# Side-chain replacements in a minibinder against a Cognatishimia acyl-CoA thioesterase

The starting design was a helical minibinder of 77 residues, modelled with helices 1 and 3 against an acyl-CoA thioesterase from Cognatishimia. All structures and outcomes below came from computation, and none from an assay.

Target sequence: MDSSYRIRLPFRDIDMHGHMHNAAYVSHFEAALSHALRQAGLDADFAPNGQYVFLVRKIEVTYEAPCYYDEEIVVATKLARLGRSSLSFQLMMVVGERNCASADIVWICVDKASGASLEIPEALRTALATHLP

Starting design: SKRELFADLIRRLRRFLGEGPSPEEEGREILAIFERSGITDVDLLERLVEDMADEPGLSEAGLEAAREYARRVKAAQ

Predicted starting complex, target first:
């Protein structure tokens, strides 16, 4: 995935210490992942319809440096692993050359009716495989 | 520096709003916070005011105070 999510940090994301509060990082990482899938033309394949849905299993954030009001954050997303029922994404958030945070996001494919894990459909697997490093 | 001045303004606004002020207090004190900042960068002020319009719990009096300061600075340009 070769597109970047870019956003100017608004006032609502800033805490009383003058930095982006920790929960806002998670929101921006999730928005960046959605943006990357849209840019790859895959967003419709993850919309809730049919028999399956993808749910977030894990979000792990490592905070490296603060981000400040009105700075432009840039978040890059890549598909790190395509499992049987799971997708692993790696995300990096920067302001200019400053490395601010990274995230690992794991999604799982589940059957809507039962909630059980489900193998990623072959058509989607094929499309996703073209984005692996 | 300009970044430090703006960061201080943001910090003061956040601390004040966290105190749970009444709408009347917001009208008076937000204007005072902006005035004390001495910030004259109209583009930054207008972006901040735009952001504040979406701030949960901010009163109309508080928002109008921020708008008034930005208008005042713009008129002085």
């Amino acid at each position: 995935m070769d597109s970047s999510y870019r956003i100017r940090l608004p006032f609502r994301d800033i805490d009383m210490h003058g930095h982006m509060h920790n929960a806002a990082y998670v929101s921006h990482f999730e928005a960046a992942l959605s943006h990357a899938l849209r840019q790859a033309g895959l967003d419709a394949d993850f919309a809730p319809n049919g028999q399956y849905v993808f749910l977030v299993r894990k979000i792990e954030v490592t905070y490296e440096a603060p981000c400040y009001y009105d700075e432009e954050i840039v978040v890059a997303t890549k598909l790190a692993r395509l499992g049987r029922s799971s997708l692993s994404f790696q995300l990096m958030m920067v302001v200019g050359e400053r490395n601010c945070a990274s995230a690992d996001i794991v999604w799982i494919c589940v059957d809507k009716a039962s909630g059980a894990s489900l193998e990623i459909p072959e058509a989607l697997r094929t499309a996703l495989a073209t984005h692996l490093p | 520096s300009k970044r430090e001045l703006f960061a201080d303004l943001i910090r003061r606004l956040r601390r004040f709003l966290g105190e749970g002020p009444s709408p009347e207090e917001e009208g008076r004190e937000i204007l005072a916070i902006f005035e004390r900042s001495g910030i004259t960068d109209v583009d930054l002020l207008e972006r901040l005011v735009e952001d504040m319009a979406d701030e949960p719990g901010l009163s109309e009096a508080g928002l109008e105070a921020a708008r008034e300061y930005a208008r005042r600075v713009k008129a002085a340009q």

Target residues are labelled as such, and all others belong to the binder. I10, L13, R14, L17, L48, D51, M52 and E55 surrounded target F11, while F6, I10 and L48 lay against target Y69. R14 hydrogen-bonded to the backbone of target F11 and I14. R3, R47 and D51 formed salt bridges with target E71, D70 and R8, respectively. Each variant was made from, and compared with, the best design so far, termed the template.

## Helices 1 and 3 around target F11

I10K+L13H+R14A+S59P replaced three helix 1 residues touching target F11, plus a loop serine outside the interface. The predicted direction of binding was steeply downward. No reliable placement emerged, possibly because the nonpolar surroundings of target F11 became polar as the arginine was removed.

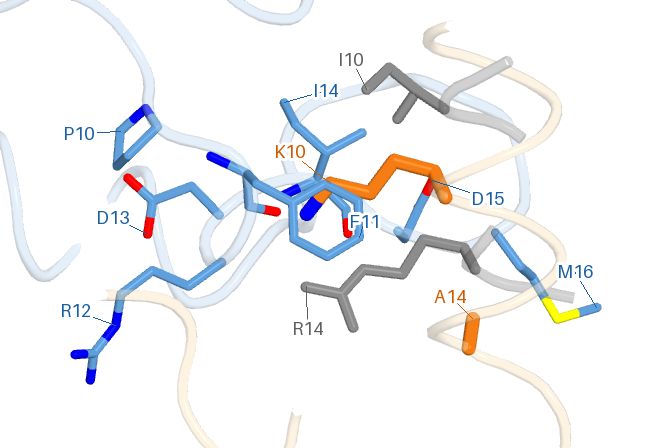
I10K and R14A laid onto the template's pose near target F11, I14 and M16, with old side chains in gray, new ones in orange and target residues in blue. Dashes in these pictures mark polar contacts in a single prediction; the text counts only contacts that most of the models share.

I10L+R11L+R47V+D51S altered residues that contacted target I14, H17, D70 and R8, respectively. Introduced into the template, it produced a large loss in predicted binding. The complex could not be modelled with confidence, and the removal of two salt bridges was a plausible contributor.

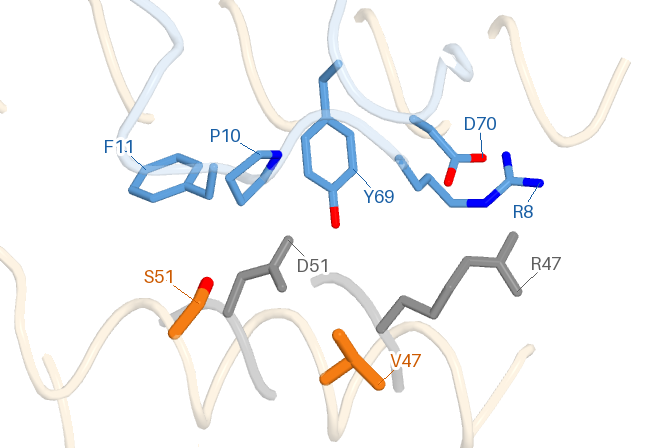
D51S and R47V beside target R8, F11, Y69 and D70.

F6M+L13F+E55Q changed one neighbour of target Y69 and two of target F11. As a variant of the template, it was computed to be a much weaker binder. Its position was uncertain, so no contacts explained the result.

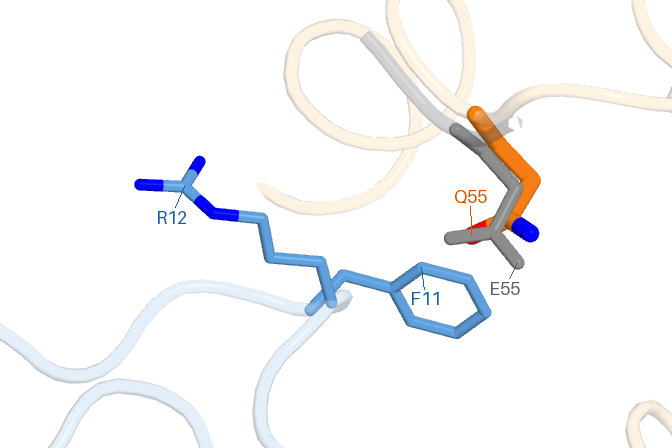
E55Q beside target F11 and R12.

D51E lengthened the helix 3 aspartate that paired with target R8 and hydrogen-bonded to target Y69 and the backbone of target F11. In the prediction, this variant looked like a worse binder than the template. E51 kept both hydrogen bonds but lost the salt bridge, and L13 and L17 left target F11. The shorter acid probably fitted all three polar partners better.

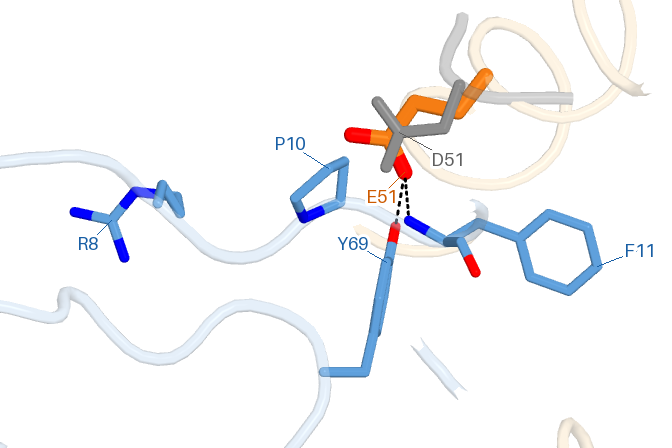
D51E among target R8, P10, F11 and Y69.

I10V+R15P+D51F+D54E changed two residues touching target F11, along with R15 and D54, which grazed target M16 and R12. Predicted binding moved sharply downward, and no dependable pose was found. Phenylalanine could not supply the polar bonds of D51, and proline may have disrupted helix 1.

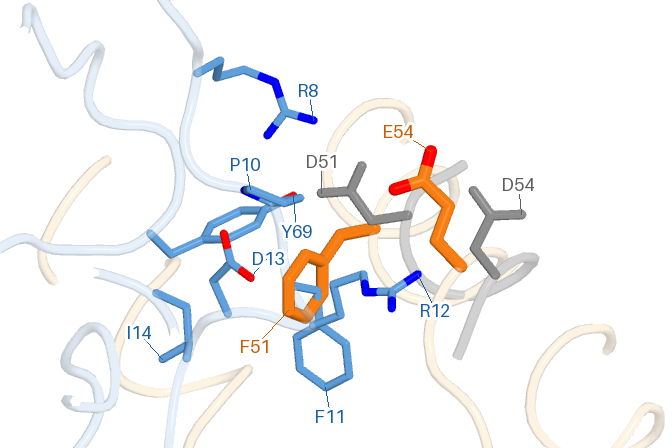
D51F and D54E laid onto the template's pose near target R8, F11, R12 and Y69.

## Helix 1 and the target loop from I14 to G18

I10K+R14V+E68R replaced the isoleucine against target F11, I14 and Y69, the arginine bonded to the target backbone, and a helix 4 residue without steady contact. In the template, these replacements produced a computed loss in binding. K10 took over the hydrogen bonds to target F11 and I14, V14 made no lasting contact, and L17 left target F11. Lysine seemed to stand in for R14, at the cost of a nonpolar residue reaching target Y69.

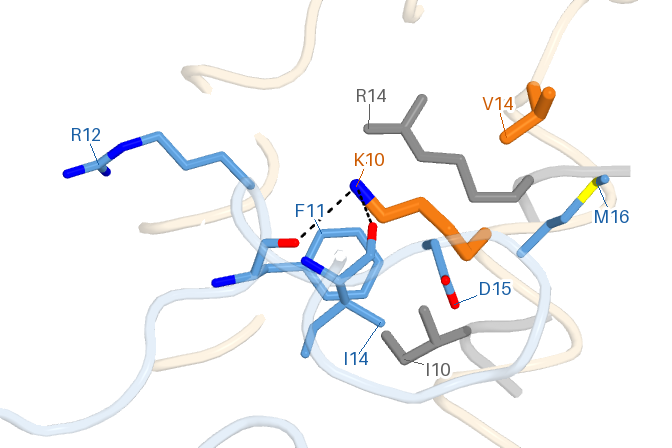
I10K and R14V near target F11, I14 and M16, with the old binder laid onto the new pose.

R11W replaced the helix 1 arginine resting on target H17. This variant was predicted to be a weaker binder than the template. W11 retained that contact and hydrogen-bonded to the backbone of target M16, but R3 lost its salt bridge to target E71. That loss, or the reduced positive charge, may have outweighed the added contacts.

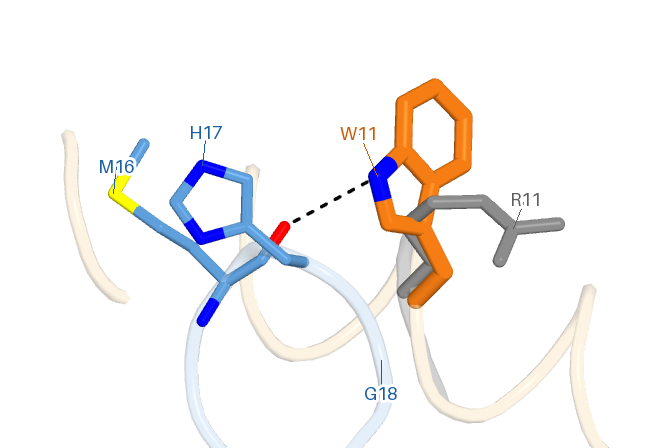
R11W beside target M16, H17 and G18.

R14E reversed the charge of the residue bonded to the backbone of target F11 and I14. As modelled, the variant looked like a far worse binder than the template. It had no reliable pose, probably because glutamate cannot donate hydrogen bonds to backbone carbonyls and would be repelled by nearby target D15.

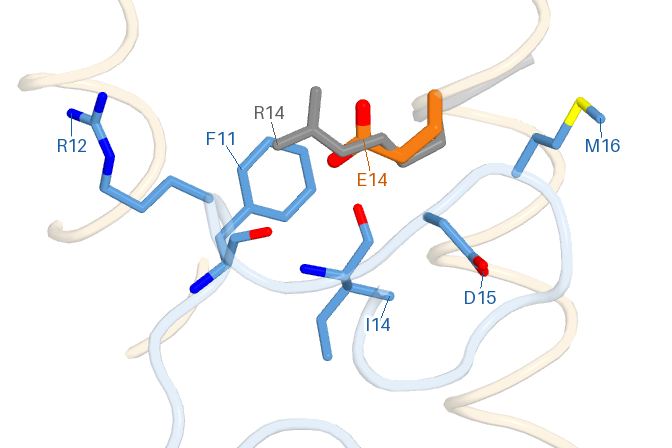
R14E beside target F11, I14, D15 and M16.

## The surface facing target F11, Y69 and D70

F6E+L13F+R14V+R47K altered contacts with target Y69, F11, I14 and D70, respectively. The computed effect on binding was strongly downward. The binder could not be placed with confidence. Unlike the earlier R14V variant, this one had no K10 to supply the backbone bonds, although the other replacements may also have mattered.

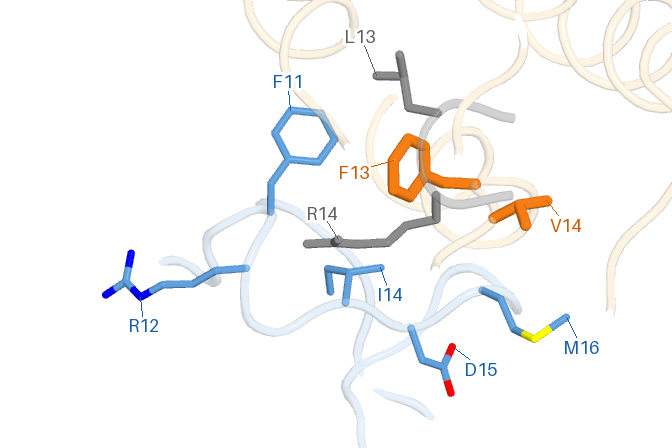
R14V and L13F near target F11, I14 and M16.

L48F enlarged a helix 3 leucine lying against target F11 and Y69. Introduced into the template, it produced a loss in predicted binding. F48 kept both contacts and its backbone hydrogen bond to target Y69. However, L13 and L17 left target F11 while A7 and R11 reached target G18, suggesting that the bulkier ring shifted helix 1.

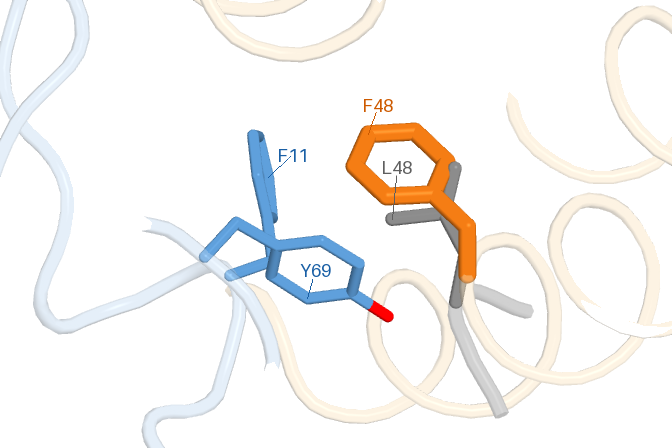
L48F beside target F11 and Y69.

R14E+D51E+D54E placed glutamate at two positions bonded to the target backbone and one that skimmed target R12. Relative to the template, it was predicted to be a much weaker binder. No trustworthy complex resulted, consistent with the separate effects of R14E and D51E.

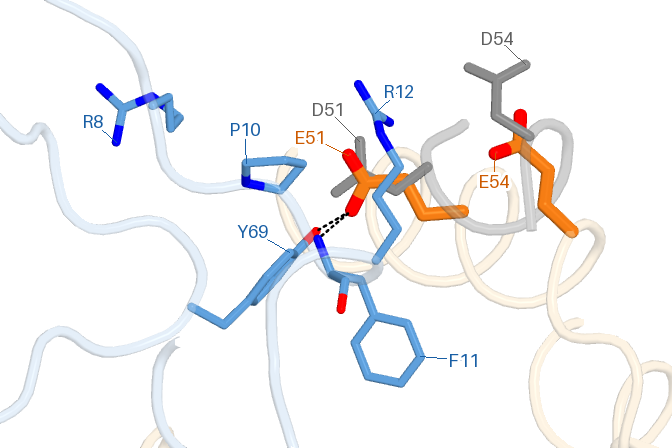
D51E and D54E near target R8, F11, R12 and Y69.

I10K+R14F+S37A changed both residues contacting target I14, plus a helix 2 serine away from the interface. The modelled variant looked like a worse binder than the template. K10 again bonded to the backbone of target F11 and I14, and F14 lay against target M16. L13 and L17 lost their hold on target F11, so the compensation by lysine again appeared incomplete.

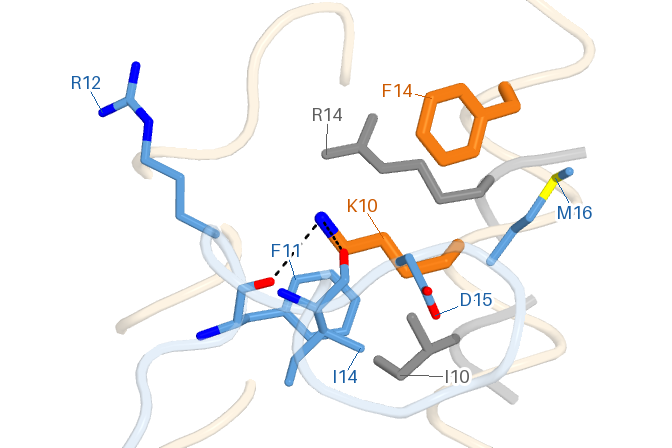
I10K and R14F near target F11, I14 and M16, with the old binder superimposed on the new pose.

I10W+R14D+R15W+D54S replaced the same pair and two residues marginally touching target M16 and R12. Its predicted direction was steeply downward, with the binding mode unresolved. Aspartate at position 14 probably shared the drawbacks of glutamate, and tryptophan may have crowded position 10.

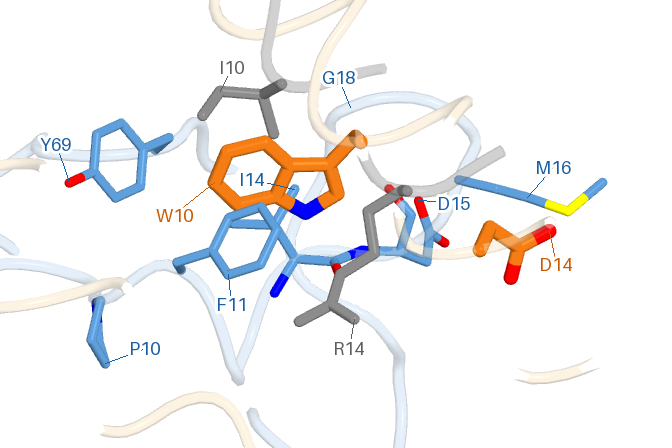
I10W and R14D laid onto the template's pose near target F11, I14, D15 and Y69.

L13I+L44R+E55Y changed two neighbours of target F11 and a helix 3 leucine that brushed target D70. In the template, it produced a large computed loss in binding. No pose was reliable enough to show whether R44 paired with target D70. Disturbed packing around target F11 was one possible cause.

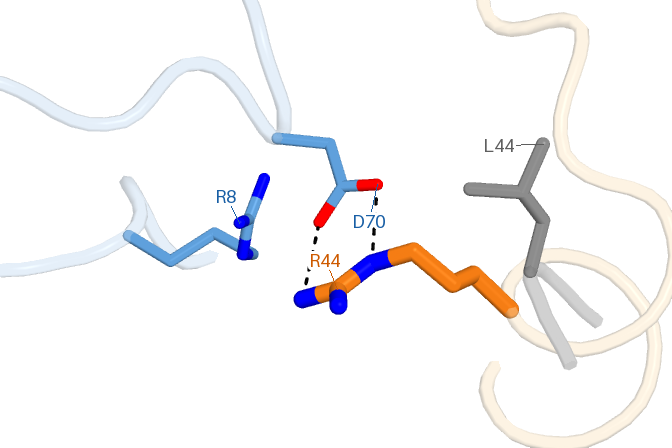
L44R near target R8 and D70.

## Along helix 1, from target Y68 to M16

F6L+R14K+G18A replaced the ring against target Y69, the arginine bonded to the target backbone, and a glycine without steady contact. This variant was predicted to be a stronger binder and succeeded the starting design as the template. L6 still touched target Y69, K14 kept both backbone bonds and added packing against target I14, and A18 reached target M16. D51 gained packing against target Y69 but lost its bond to target F11. Lysine apparently preserved the cationic donor, and alanine may have steadied the helix, but no replacement was isolated.

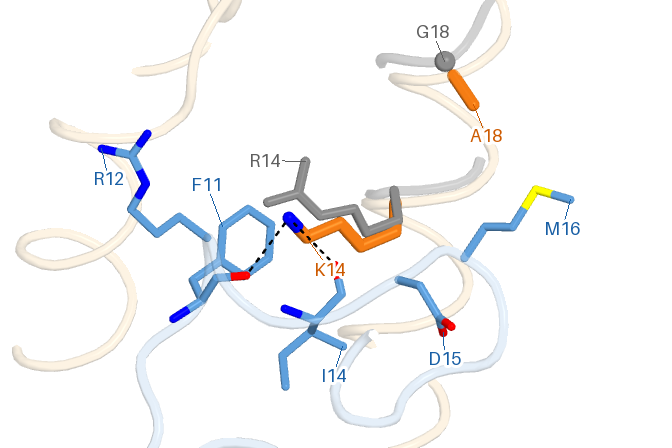
R14K and G18A beside target F11, I14, D15 and M16.

L6F+L13H+K14A+D54S restored phenylalanine beside target Y69 and changed two residues on target F11 and one near target R12. In the prediction, it looked like a far worse binder than the new template. Its placement was uncertain, plausibly because the donor to the target backbone and a nonpolar neighbour of target F11 were removed together.

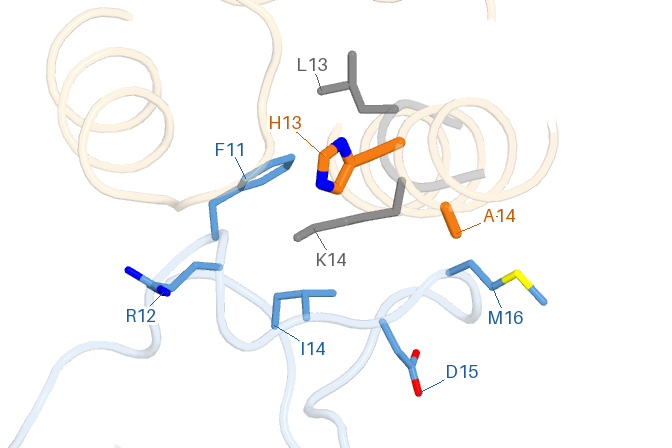
K14A and L13H laid onto the template's pose near target F11, I14 and D15.

R3E+I10K+L13H+E68R changed R3, by then only grazing target Y68 and E71, two residues against target F11, and the noncontacting E68. Computed binding went sharply downward, without a dependable pose. Because K14 remained, the result suggested that this donor was not sufficient once the surroundings of target F11 became polar.

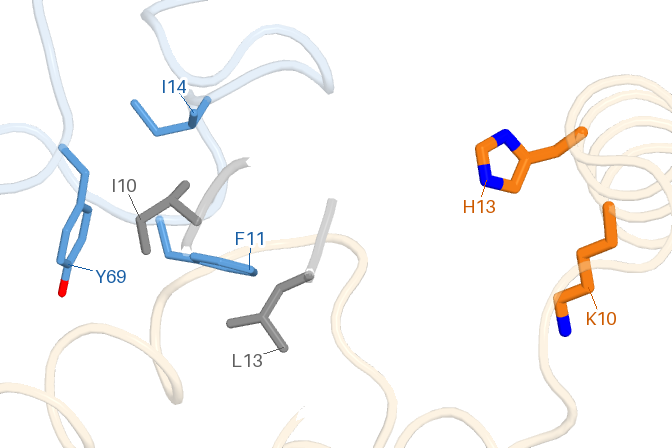
I10K and L13H laid onto the template's pose near target F11, I14 and Y69.

## The interface rim and position 10

D54E lengthened a helix 3 acid that had scarcely reached target R12. Introduced into the template, it produced a gain in predicted binding and was carried forward. The backbone of E54 hydrogen-bonded to target R12, and D51 regained its bond to the backbone of target F11. The benefit may have come from better seating of helix 3, since no new salt bridge appeared. Accompanying replacements had probably masked it in two earlier variants.

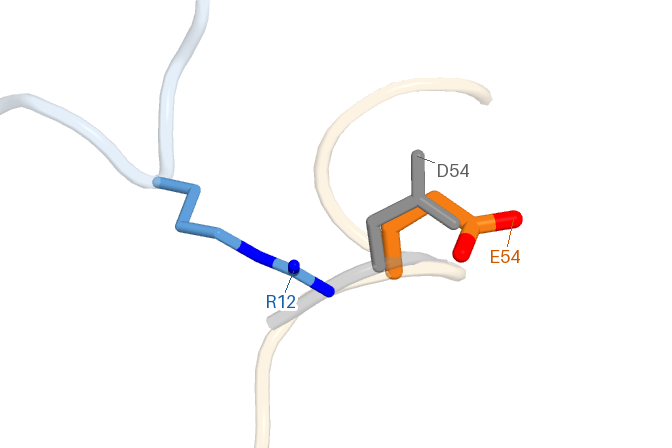
D54E beside target R12.

E4R+I10V+E50R+A70L shortened the isoleucine against target F11, I14 and Y69 and changed three residues without steady target contact. As a variant of the template, it was computed to be a stronger binder and was retained. V10 kept all three partners, while the other new residues stayed off the interface. L6, R11 and A18 packed against target D70, G18 and M16, respectively, and K14 left target M16. A closer fit or a more positive charge facing this acidic site may have helped, but the contributions could not be separated.

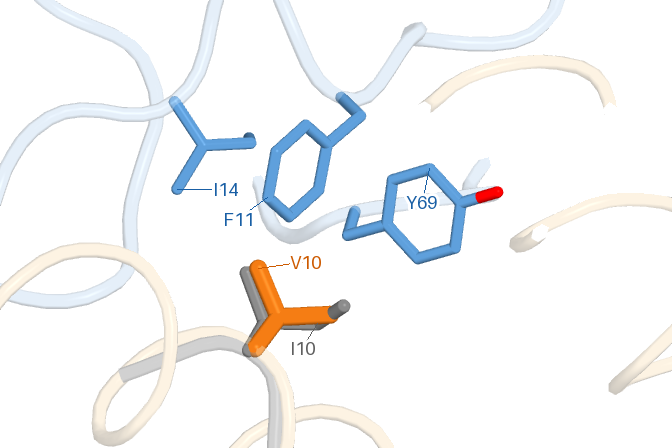
I10V among target F11, I14 and Y69.

## The complete interface

The best design carried E4R+F6L+I10V+R14K+G18A+E50R+D54E+A70L. It was predicted to bind far better than the starting design, and its interface was modelled with confidence.

Final design: SKRRLLADLVRRLKRFLAEGPSPEEEGREILAIFERSGITDVDLLERLVRDMAEEPGLSEAGLEAAREYLRRVKAAQ

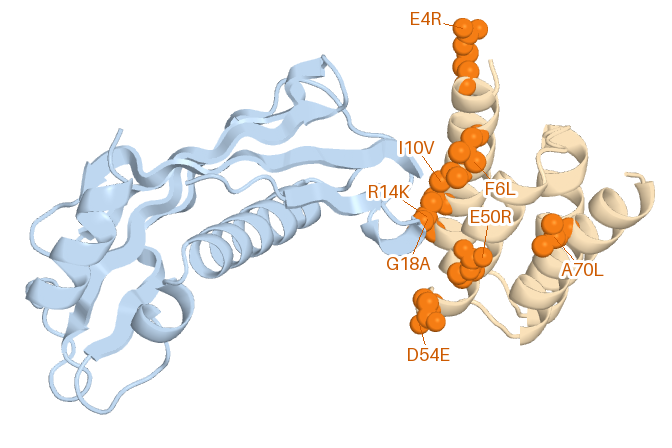
The whole final complex, with the target in pale blue, the binder in pale orange and side chains that differ from the start as orange spheres.

The predictions favored a largely aliphatic cradle for target F11 and Y69, formed by L6, V10, L13, L17, L48 and M52. Position 10 was best served by a compact branched side chain, and position 48 by leucine rather than phenylalanine. Every variant that replaced L13 fared far worse, although none changed it alone.

They also favored two polar anchors: lysine or arginine at position 14, donating to the backbone of target F11 and I14, and aspartate at position 51, reaching target R8, F11 and Y69. At the rim, they preferred arginine to tryptophan at position 11 and glutamate to aspartate at position 54, and accommodated alanine at position 18 against target M16. The features predicted to be best avoided were an acidic or nonpolar residue at position 14, lysine at position 10 as a substitute donor, and extra length or bulk at positions 51 and 48 that drew L13 and L17 away from target F11.